Reading a nanobody interface on a MarR regulator, swap by swap

The target is a MarR family transcriptional regulator from Coprobacillaceae, possibly just one domain of it: MRESEAVSYIKHINDCLKKRANNSLRKEGLTLMQSHVLLKLQDAPDQRMTFKEIEKDLHVAQSTTAGLLGRLQEKNLIDCCDDPKDKRIKIACLSQKGESHCAQVRHNIAQANRLMVSGLTQEEIDTLADLLSKVYSNLENE

The starting binder is a 113-residue nanobody: DVQLVESGGGLVQPGGSLRLSCAASESKLYKYLVAWYRQGPGEQRELVAVIFSNGSTEYADSVKGRFTISRDNAKNMVYLLMSNLRPEDTAVYYCNRNNRDPWGQGTQVTVSS

Co-folded model of the target and the binder:
Amino acid sequence: MRESEAVSYIKHINDCLKKRANNSLRKEGLTLMQSHVLLKLQDAPDQRMTFKEIEKDLHVAQSTTAGLLGRLQEKNLIDCCDDPKDKRIKIACLSQKGESHCAQVRHNIAQANRLMVSGLTQEEIDTLADLLSKVYSNLENE
Amino acid sequence: DVQLVESGGGLVQPGGSLRLSCAASESKLYKYLVAWYRQGPGEQRELVAVIFSNGSTEYADSVKGRFTISRDNAKNMVYLLMSNLRPEDTAVYYCNRNNRDPWGQGTQVTVSS
């Protein structure tokens, strides 16, 4: 059935994209989760988030979050400190080195996107995006 | 492992101003979070101001609006400009990277009439 083939391709494409991202990040000594945190910090106000905000975004235990942030701090990809207004609150802030890593990650994503659509015409790319948008809309509110 | 040296302390009247300096000999301070702490007699060291490596700043409520932390990348310096000083600001002031050993000698600020 053509429907089953379409679903299978979506799964396999996603698996390929994850594999490429992991391979690229491994060369830089980062995991997908670490990269996610850095990109989230880049988009946050003042490029800062509390540890609790990061914990909520990751949906993991507090000890896992602290360990991940500690490793990022060791690599100088983030700054961590107590909030001067409330020392019970800890803050993570994207560093300049962390900003450079985010730029490299976004570059790698753009490169993967160009590879994925290689050999397609612009009309085919537009059609693919429209069709995937319709598929996504069917699932979005479930 | 980064040695930071504080200077610029002194005796000042209430309402006066003073600028503290934080210097490093071998590390570029703009790559790191740098913070000012203070410790009064018999008190624990408290964080009063921070400048993050991205340049954003944050302050303790007790000093907000009166103190300004800043960075001069060309001179590799971090400053704490203290205005409208009060007797309760009397303390030894330290700058530190990431609240880690080693700590400097600090610089004494005394606010008295």

The site centers on the target's strand residues Arg48, Asp79 to Asp82, Ile91, Cys93 and Leu94. Around them lie loop residues, including Asp46, Gln47, Pro84 and Lys85, and the helical Gln73 and Gln96. Numbering runs sequentially along each chain, without an antibody scheme. Every structure and binding effect here is computed, not measured.

Problem: What do Lys31→Arg and Tyr32→Asp in CDR1 do alongside Asn54→Thr in CDR2? Lys31 has no lasting contact, Tyr32 grazes the target's Asn76 and Asp79, and Asn54 brushes its Asp46, Gln47, Cys93 and Leu94.

Solution: The trio is predicted to stabilize the complex and becomes the current lead. Arg31 rests against target Gln96, Asp32 hydrogen-bonds to that residue's backbone despite nearing the like-charged Asp79, and Thr54 hydrogen-bonds to target Asp46. The binder's Ser53 trades its bonds to Asp79 for one to the target's Leu94 backbone, while its Arg97 gains a salt bridge to Asp79. Firmer polar contacts probably help, though no single swap can take credit.

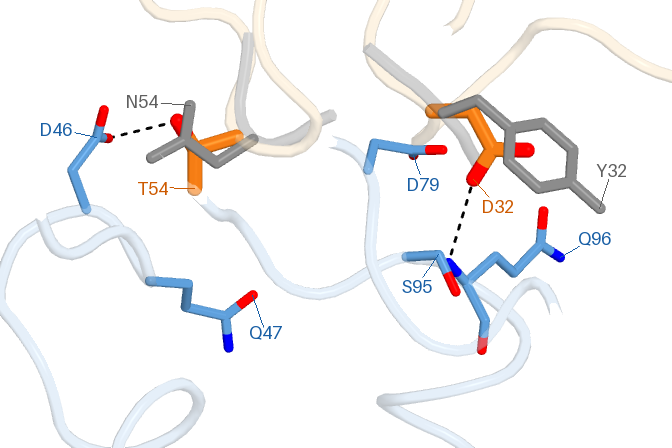
Asn54→Thr and Tyr32→Asp near target Asp46, Gln47, Asp79 and Gln96, with old side chains gray, new ones orange and target residues blue. Each close-up shows one of several predicted models, with close polar atoms joined by dashes; some don't hold up in repeat predictions, and the text doesn't count them.

Problem: What about Arg31→His, at the residue lying against target Gln96?

Solution: The swap is computed to be strongly unfavorable, leaving no reliable binding pose. Histidine may lack the reach or charge that suits this spot.

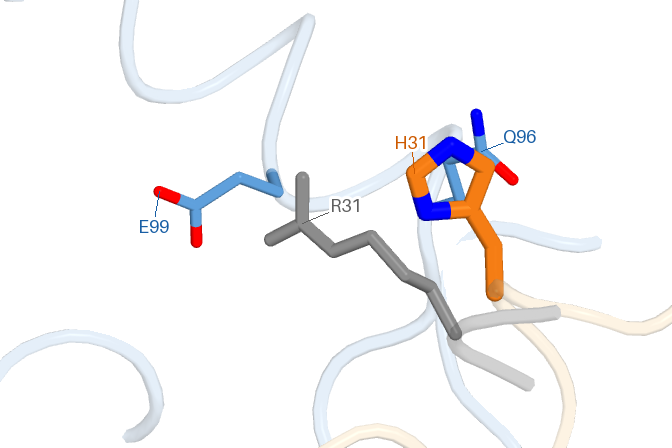
Arg31→His beside target Gln96 and Glu99.

Problem: Phe52 in CDR2 sits against the target's Arg48, Cys81, Ile91 and Cys93. How does Phe52→Gly fare?

Solution: It is predicted to destabilize the complex severely, and no dependable pose emerges. Losing the ring likely leaves a largely hydrophobic patch uncovered.

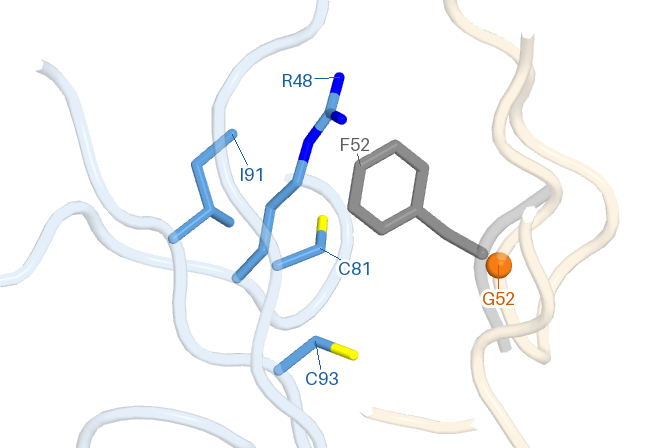
Phe52→Gly with target Arg48, Cys81, Ile91 and Cys93.

Problem: What follows from Asp32→His, Ser56→Glu and Arg97→Tyr? Asp32 bonds to the target's Gln96 backbone, Ser56 in CDR2 bonds to its Asp46, and Arg97 in CDR3 pairs with its Asp79.

Solution: The computed effect is very unfavorable, with no trustworthy pose. Losing a salt bridge and placing glutamate near Asp46 could both hurt, but their effects cannot be separated.

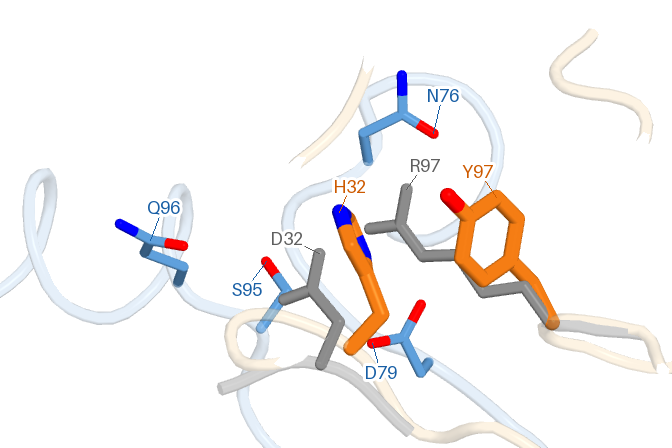
Asp32→His and Arg97→Tyr near target Asn76, Asp79, Ser95 and Gln96.

Problem: How do Arg31→Gln, Val50→Phe and Arg100→Gln work together? Arg31 meets target Gln96, Val50 in CDR2 meets Pro84, and Arg100 in CDR3 bonds to the target's Gln73 backbone.

Solution: Marked destabilization is predicted, and the binder cannot be placed with confidence. Two positive charges disappear and a bulky ring arrives, any of which might be responsible.

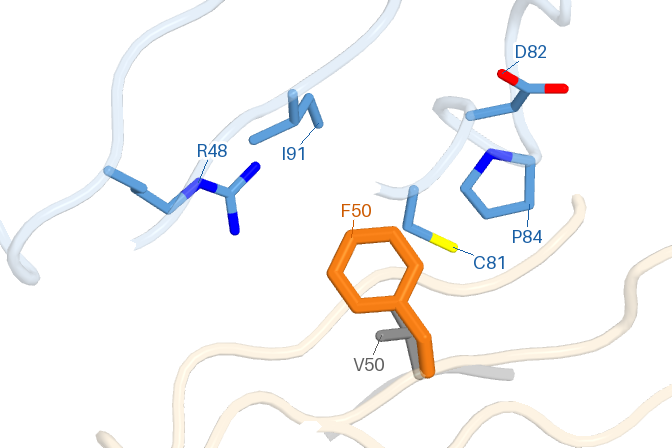
Val50→Phe among target Arg48, Cys81, Pro84 and Ile91.

Problem: Tyr30 in CDR1 only skims target Gln96. What does Tyr30→Val do?

Solution: This swap is computed to be favorable and joins the current lead. Val30 makes no lasting contact, but the binder's Asp32 now nestles against target Ser95 and Gln96, and its Lys64 no longer sits near the like-charged target Lys85. The benefit seems indirect, perhaps from letting CDR1 settle.

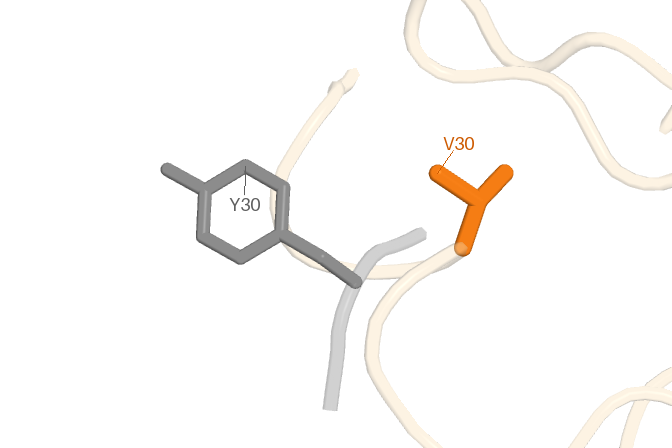
Tyr30→Val, with no target residue close enough to draw.

Problem: What happens with Tyr59→Pro, where the CDR2 tyrosine lightly touches target Pro84 and Lys85?

Solution: The complex is predicted to be greatly destabilized. Pro59 still grazes Pro84, so contacts explain little. Proline's constrained backbone and missing amide hydrogen may distort the strand next to the binder's Glu58, which pairs with target Arg48 and Lys85.

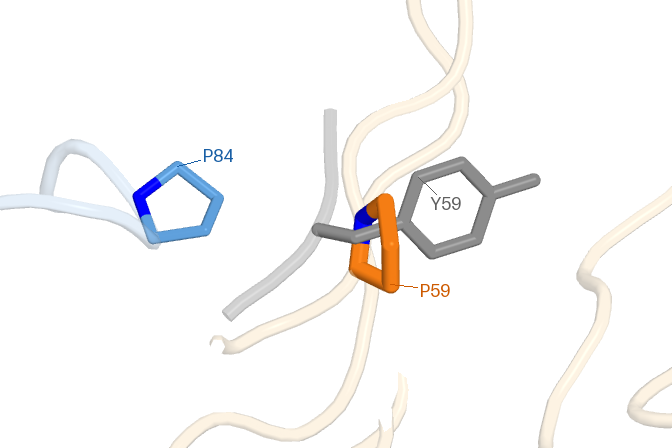
Tyr59→Pro beside target Pro84.

Problem: Asn98 in CDR3 hydrogen-bonds to the target's Asp79 and the backbone of its Cys80. How does Asn98→Gly turn out?

Solution: It is predicted to stabilize the complex and is carried into the current lead. Gly98 merely brushes target Gln73, Cys80 and Cys81. The lost bonds do not explain a gain, but glycine may relieve crowding or allow an easier loop shape.

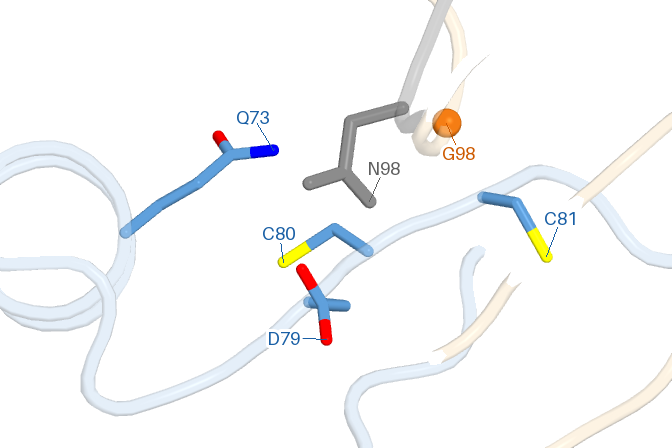
Asn98→Gly with target Gln73, Asp79, Cys80 and Cys81.

Problem: What comes of Val50→Met, at the residue resting on target Pro84?

Solution: The result is computed to be highly unfavorable. Met50 keeps Pro84 and reaches target Cys81, as does the binder's framework Leu47, but Phe52 loses its hold on Cys81. The longer side chain apparently disturbs the ring's seating.

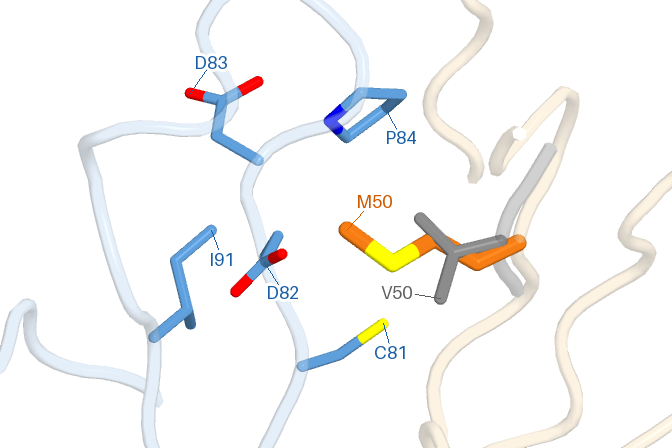
Val50→Met among target Cys81, Asp82, Pro84 and Ile91.

Problem: How does Tyr59→Asn affect that residue's faint contact with target Pro84 and Lys85?

Solution: Predicted stability is essentially unchanged, and the lead keeps tyrosine. Asn59 grazes the same pair, suggesting the ring contributes little.

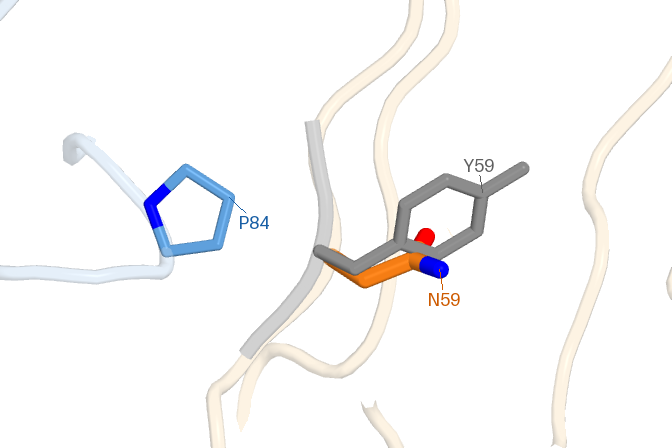
Tyr59→Asn beside target Pro84.

Problem: And Tyr59→Trp, with a larger ring at the same edge?

Solution: This one is computed to be about neutral. Trp59 also just skims target Pro84 and Lys85, so its extra surface probably goes unused.

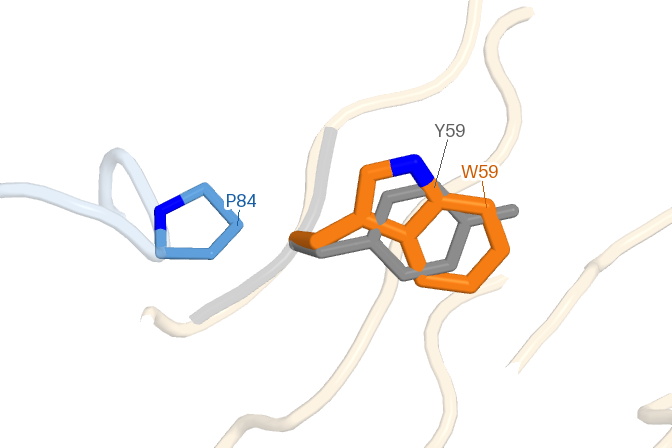
Tyr59→Trp beside target Pro84.

Problem: What do Arg31→Phe, Ser53→Tyr and Gly98→Phe bring? Arg31 contacts target Gln96, Ser53 bonds to the Leu94 backbone, and Gly98 lies by the target's Gln73, Cys80 and Cys81.

Solution: Together they are predicted to destabilize the complex sharply, with no credible pose. Rings replacing two small residues may not fit, though the loss of Arg31 could matter too.

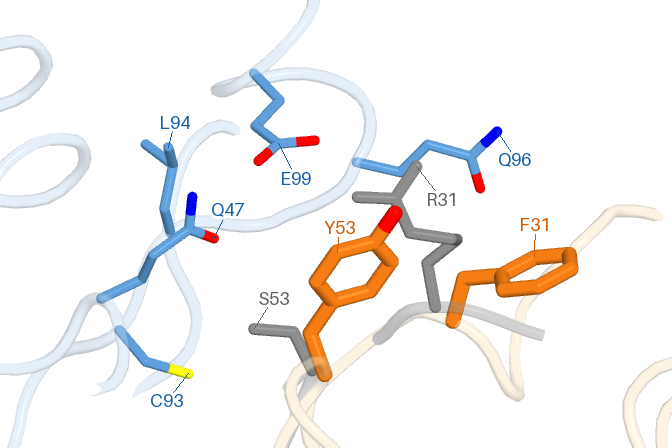
Ser53→Tyr and Arg31→Phe near target Gln47, Cys93, Leu94 and Gln96.

Problem: How about Phe52→Glu, Glu58→Asp and Arg97→Thr? Phe52 covers the target's Cys81, Ile91 and Cys93, Glu58 forms salt bridges with its Arg48 and Lys85, and Arg97 forms one with its Asp79.

Solution: The set is computed to be deeply unfavorable, and the pose becomes uncertain. It puts charge on a greasy patch, shortens one charged side chain and removes another, so blame may be shared.

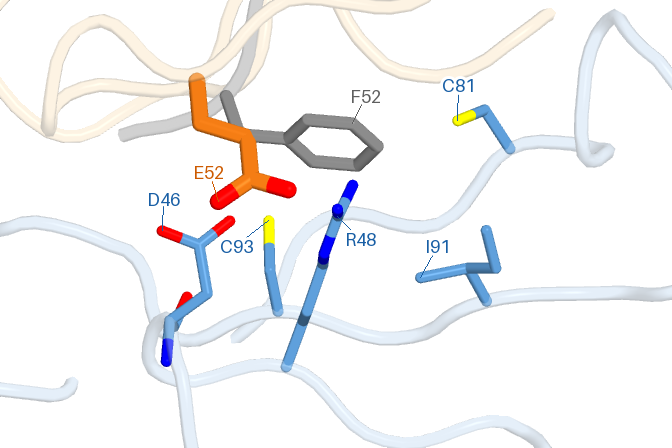
Phe52→Glu with target Arg48, Cys81, Ile91 and Cys93.

Problem: What does Tyr59→Ile do, placing a branched side chain where tyrosine skims target Pro84 and Lys85?

Solution: Little change in stability is predicted, and the swap is not kept. Ile59 touches both just as lightly. The binder's Val50 gains contact with target Cys81 while its Glu58 nears the like-charged Asp83, effects that may cancel.

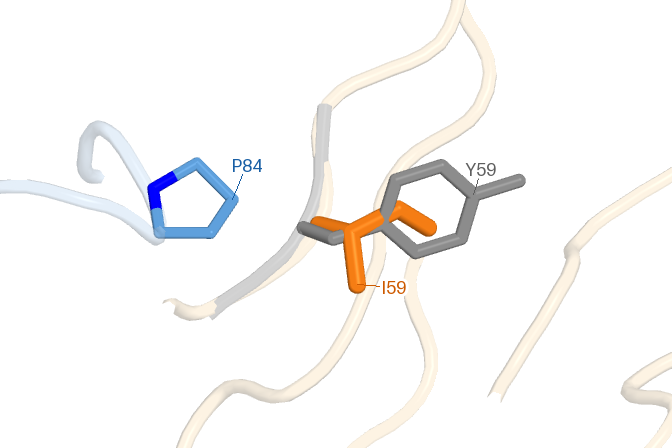
Tyr59→Ile beside target Pro84.

Problem: What results from Leu33→Ala, Glu58→Lys and Gly98→Asn? Leu33 in CDR1 lies on target Asp79, Cys81 and Cys93, Glu58 pairs with Arg48 and Lys85, and Gly98 brushes the target's Cys80 and its surroundings.

Solution: A large destabilization is predicted, without a convincing pose. Lys58 would face two positive target residues, alanine offers less packing, and Asn98 undoes an earlier gain. All are plausible contributors.

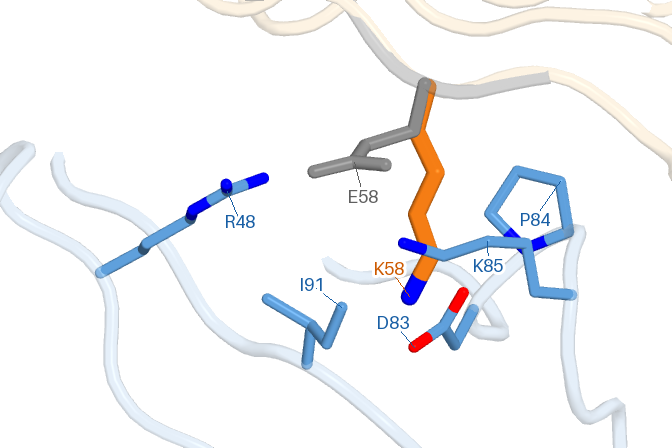
Glu58→Lys near target Arg48, Asp83, Pro84 and Lys85.

Problem: What about Tyr59→Gly, which removes the side chain beside target Pro84 and Lys85?

Solution: The computed effect is roughly neutral, so the lead stands. Gly59 keeps both faint contacts. Proline's penalty therefore looks like a backbone effect.

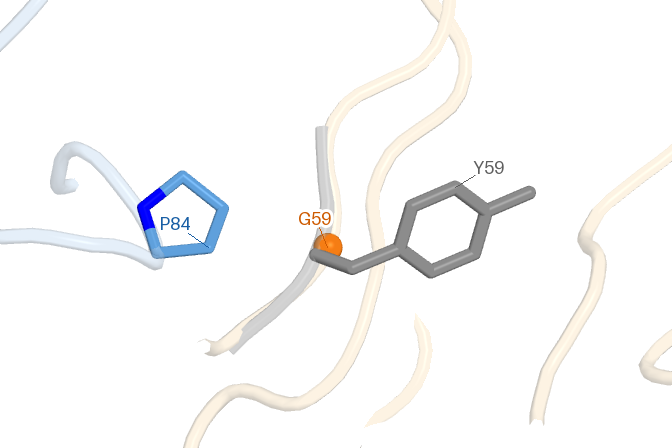
Tyr59→Gly beside target Pro84.

Problem: Arg97 forms a salt bridge with target Asp79. How does Arg97→Val fare alone?

Solution: It is computed to be unfavorable. Val97 hardly reaches Asp79, and the missing charge pair is the likely cost.

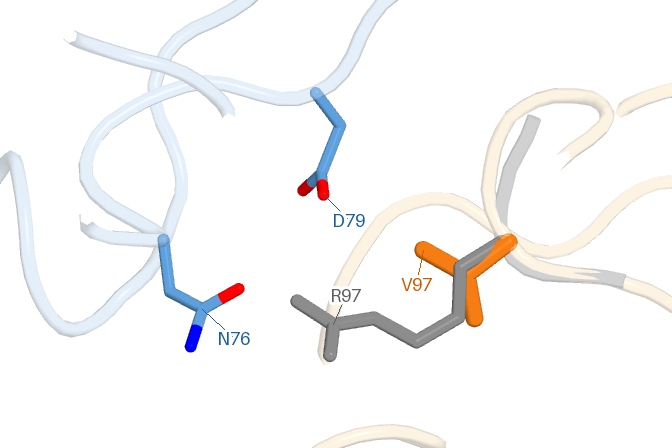
Arg97→Val near target Asn76 and Asp79.

Problem: What does Gly98→Ile do where glycine grazes target Gln73, Cys80 and Cys81?

Solution: The swap is predicted to destabilize the complex heavily, and no reliable pose remains. Since glycine also outperforms asparagine, this position probably needs minimal bulk or a flexible backbone.

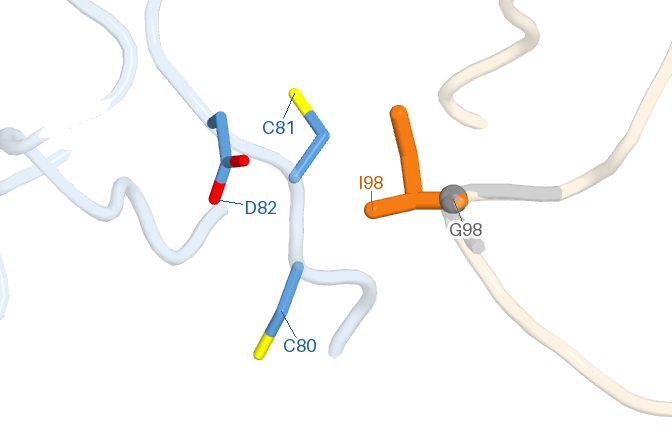
Gly98→Ile with target Cys80, Cys81 and Asp82.

The best design carries Tyr30→Val, Lys31→Arg, Tyr32→Asp, Asn54→Thr and Asn98→Gly. It is predicted to form a far more stable complex than the start, with a confidently modelled interface: DVQLVESGGGLVQPGGSLRLSCAASESKLVRDLVAWYRQGPGEQRELVAVIFSTGSTEYADSVKGRFTISRDNAKNMVYLLMSNLRPEDTAVYYCNRGNRDPWGQGTQVTVSS

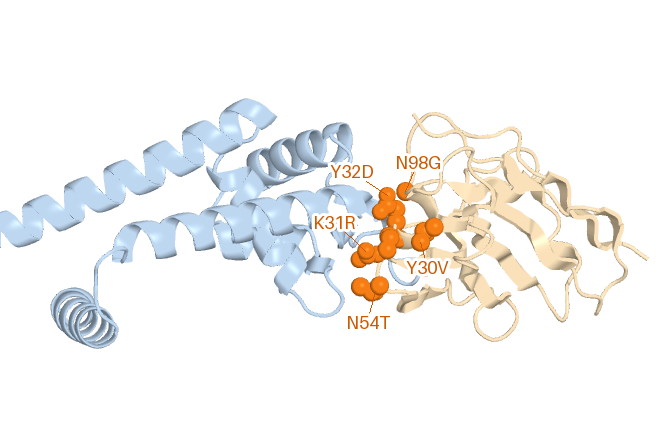
The final complex, with the target pale blue, the binder pale orange and side chains that differ from the start as orange spheres.

For this target, the predictions favor a hydrophobic center, with the binder's Phe52 and Leu33 covering target Cys81 and Cys93 and a compact Val50 against Pro84. Around it they favor matched charges: Glu58 facing target Arg48 and Lys85, and Arg97 and Arg100 facing target Asp79. Small polar binder residues at 53, 54 and 56 supply hydrogen bonds to the target's Leu94 backbone and Asp46, while Arg31 and Asp32 engage its Gln96, though several of these are never tested singly.

On the binder, the predictions also prefer valine to tyrosine at 30 and glycine at 98, and accept varied side chains at 59. They argue against proline at 59, histidine at 31, extra bulk at 50 or 98, and giving up the ring at 52 or the positive charge at 97.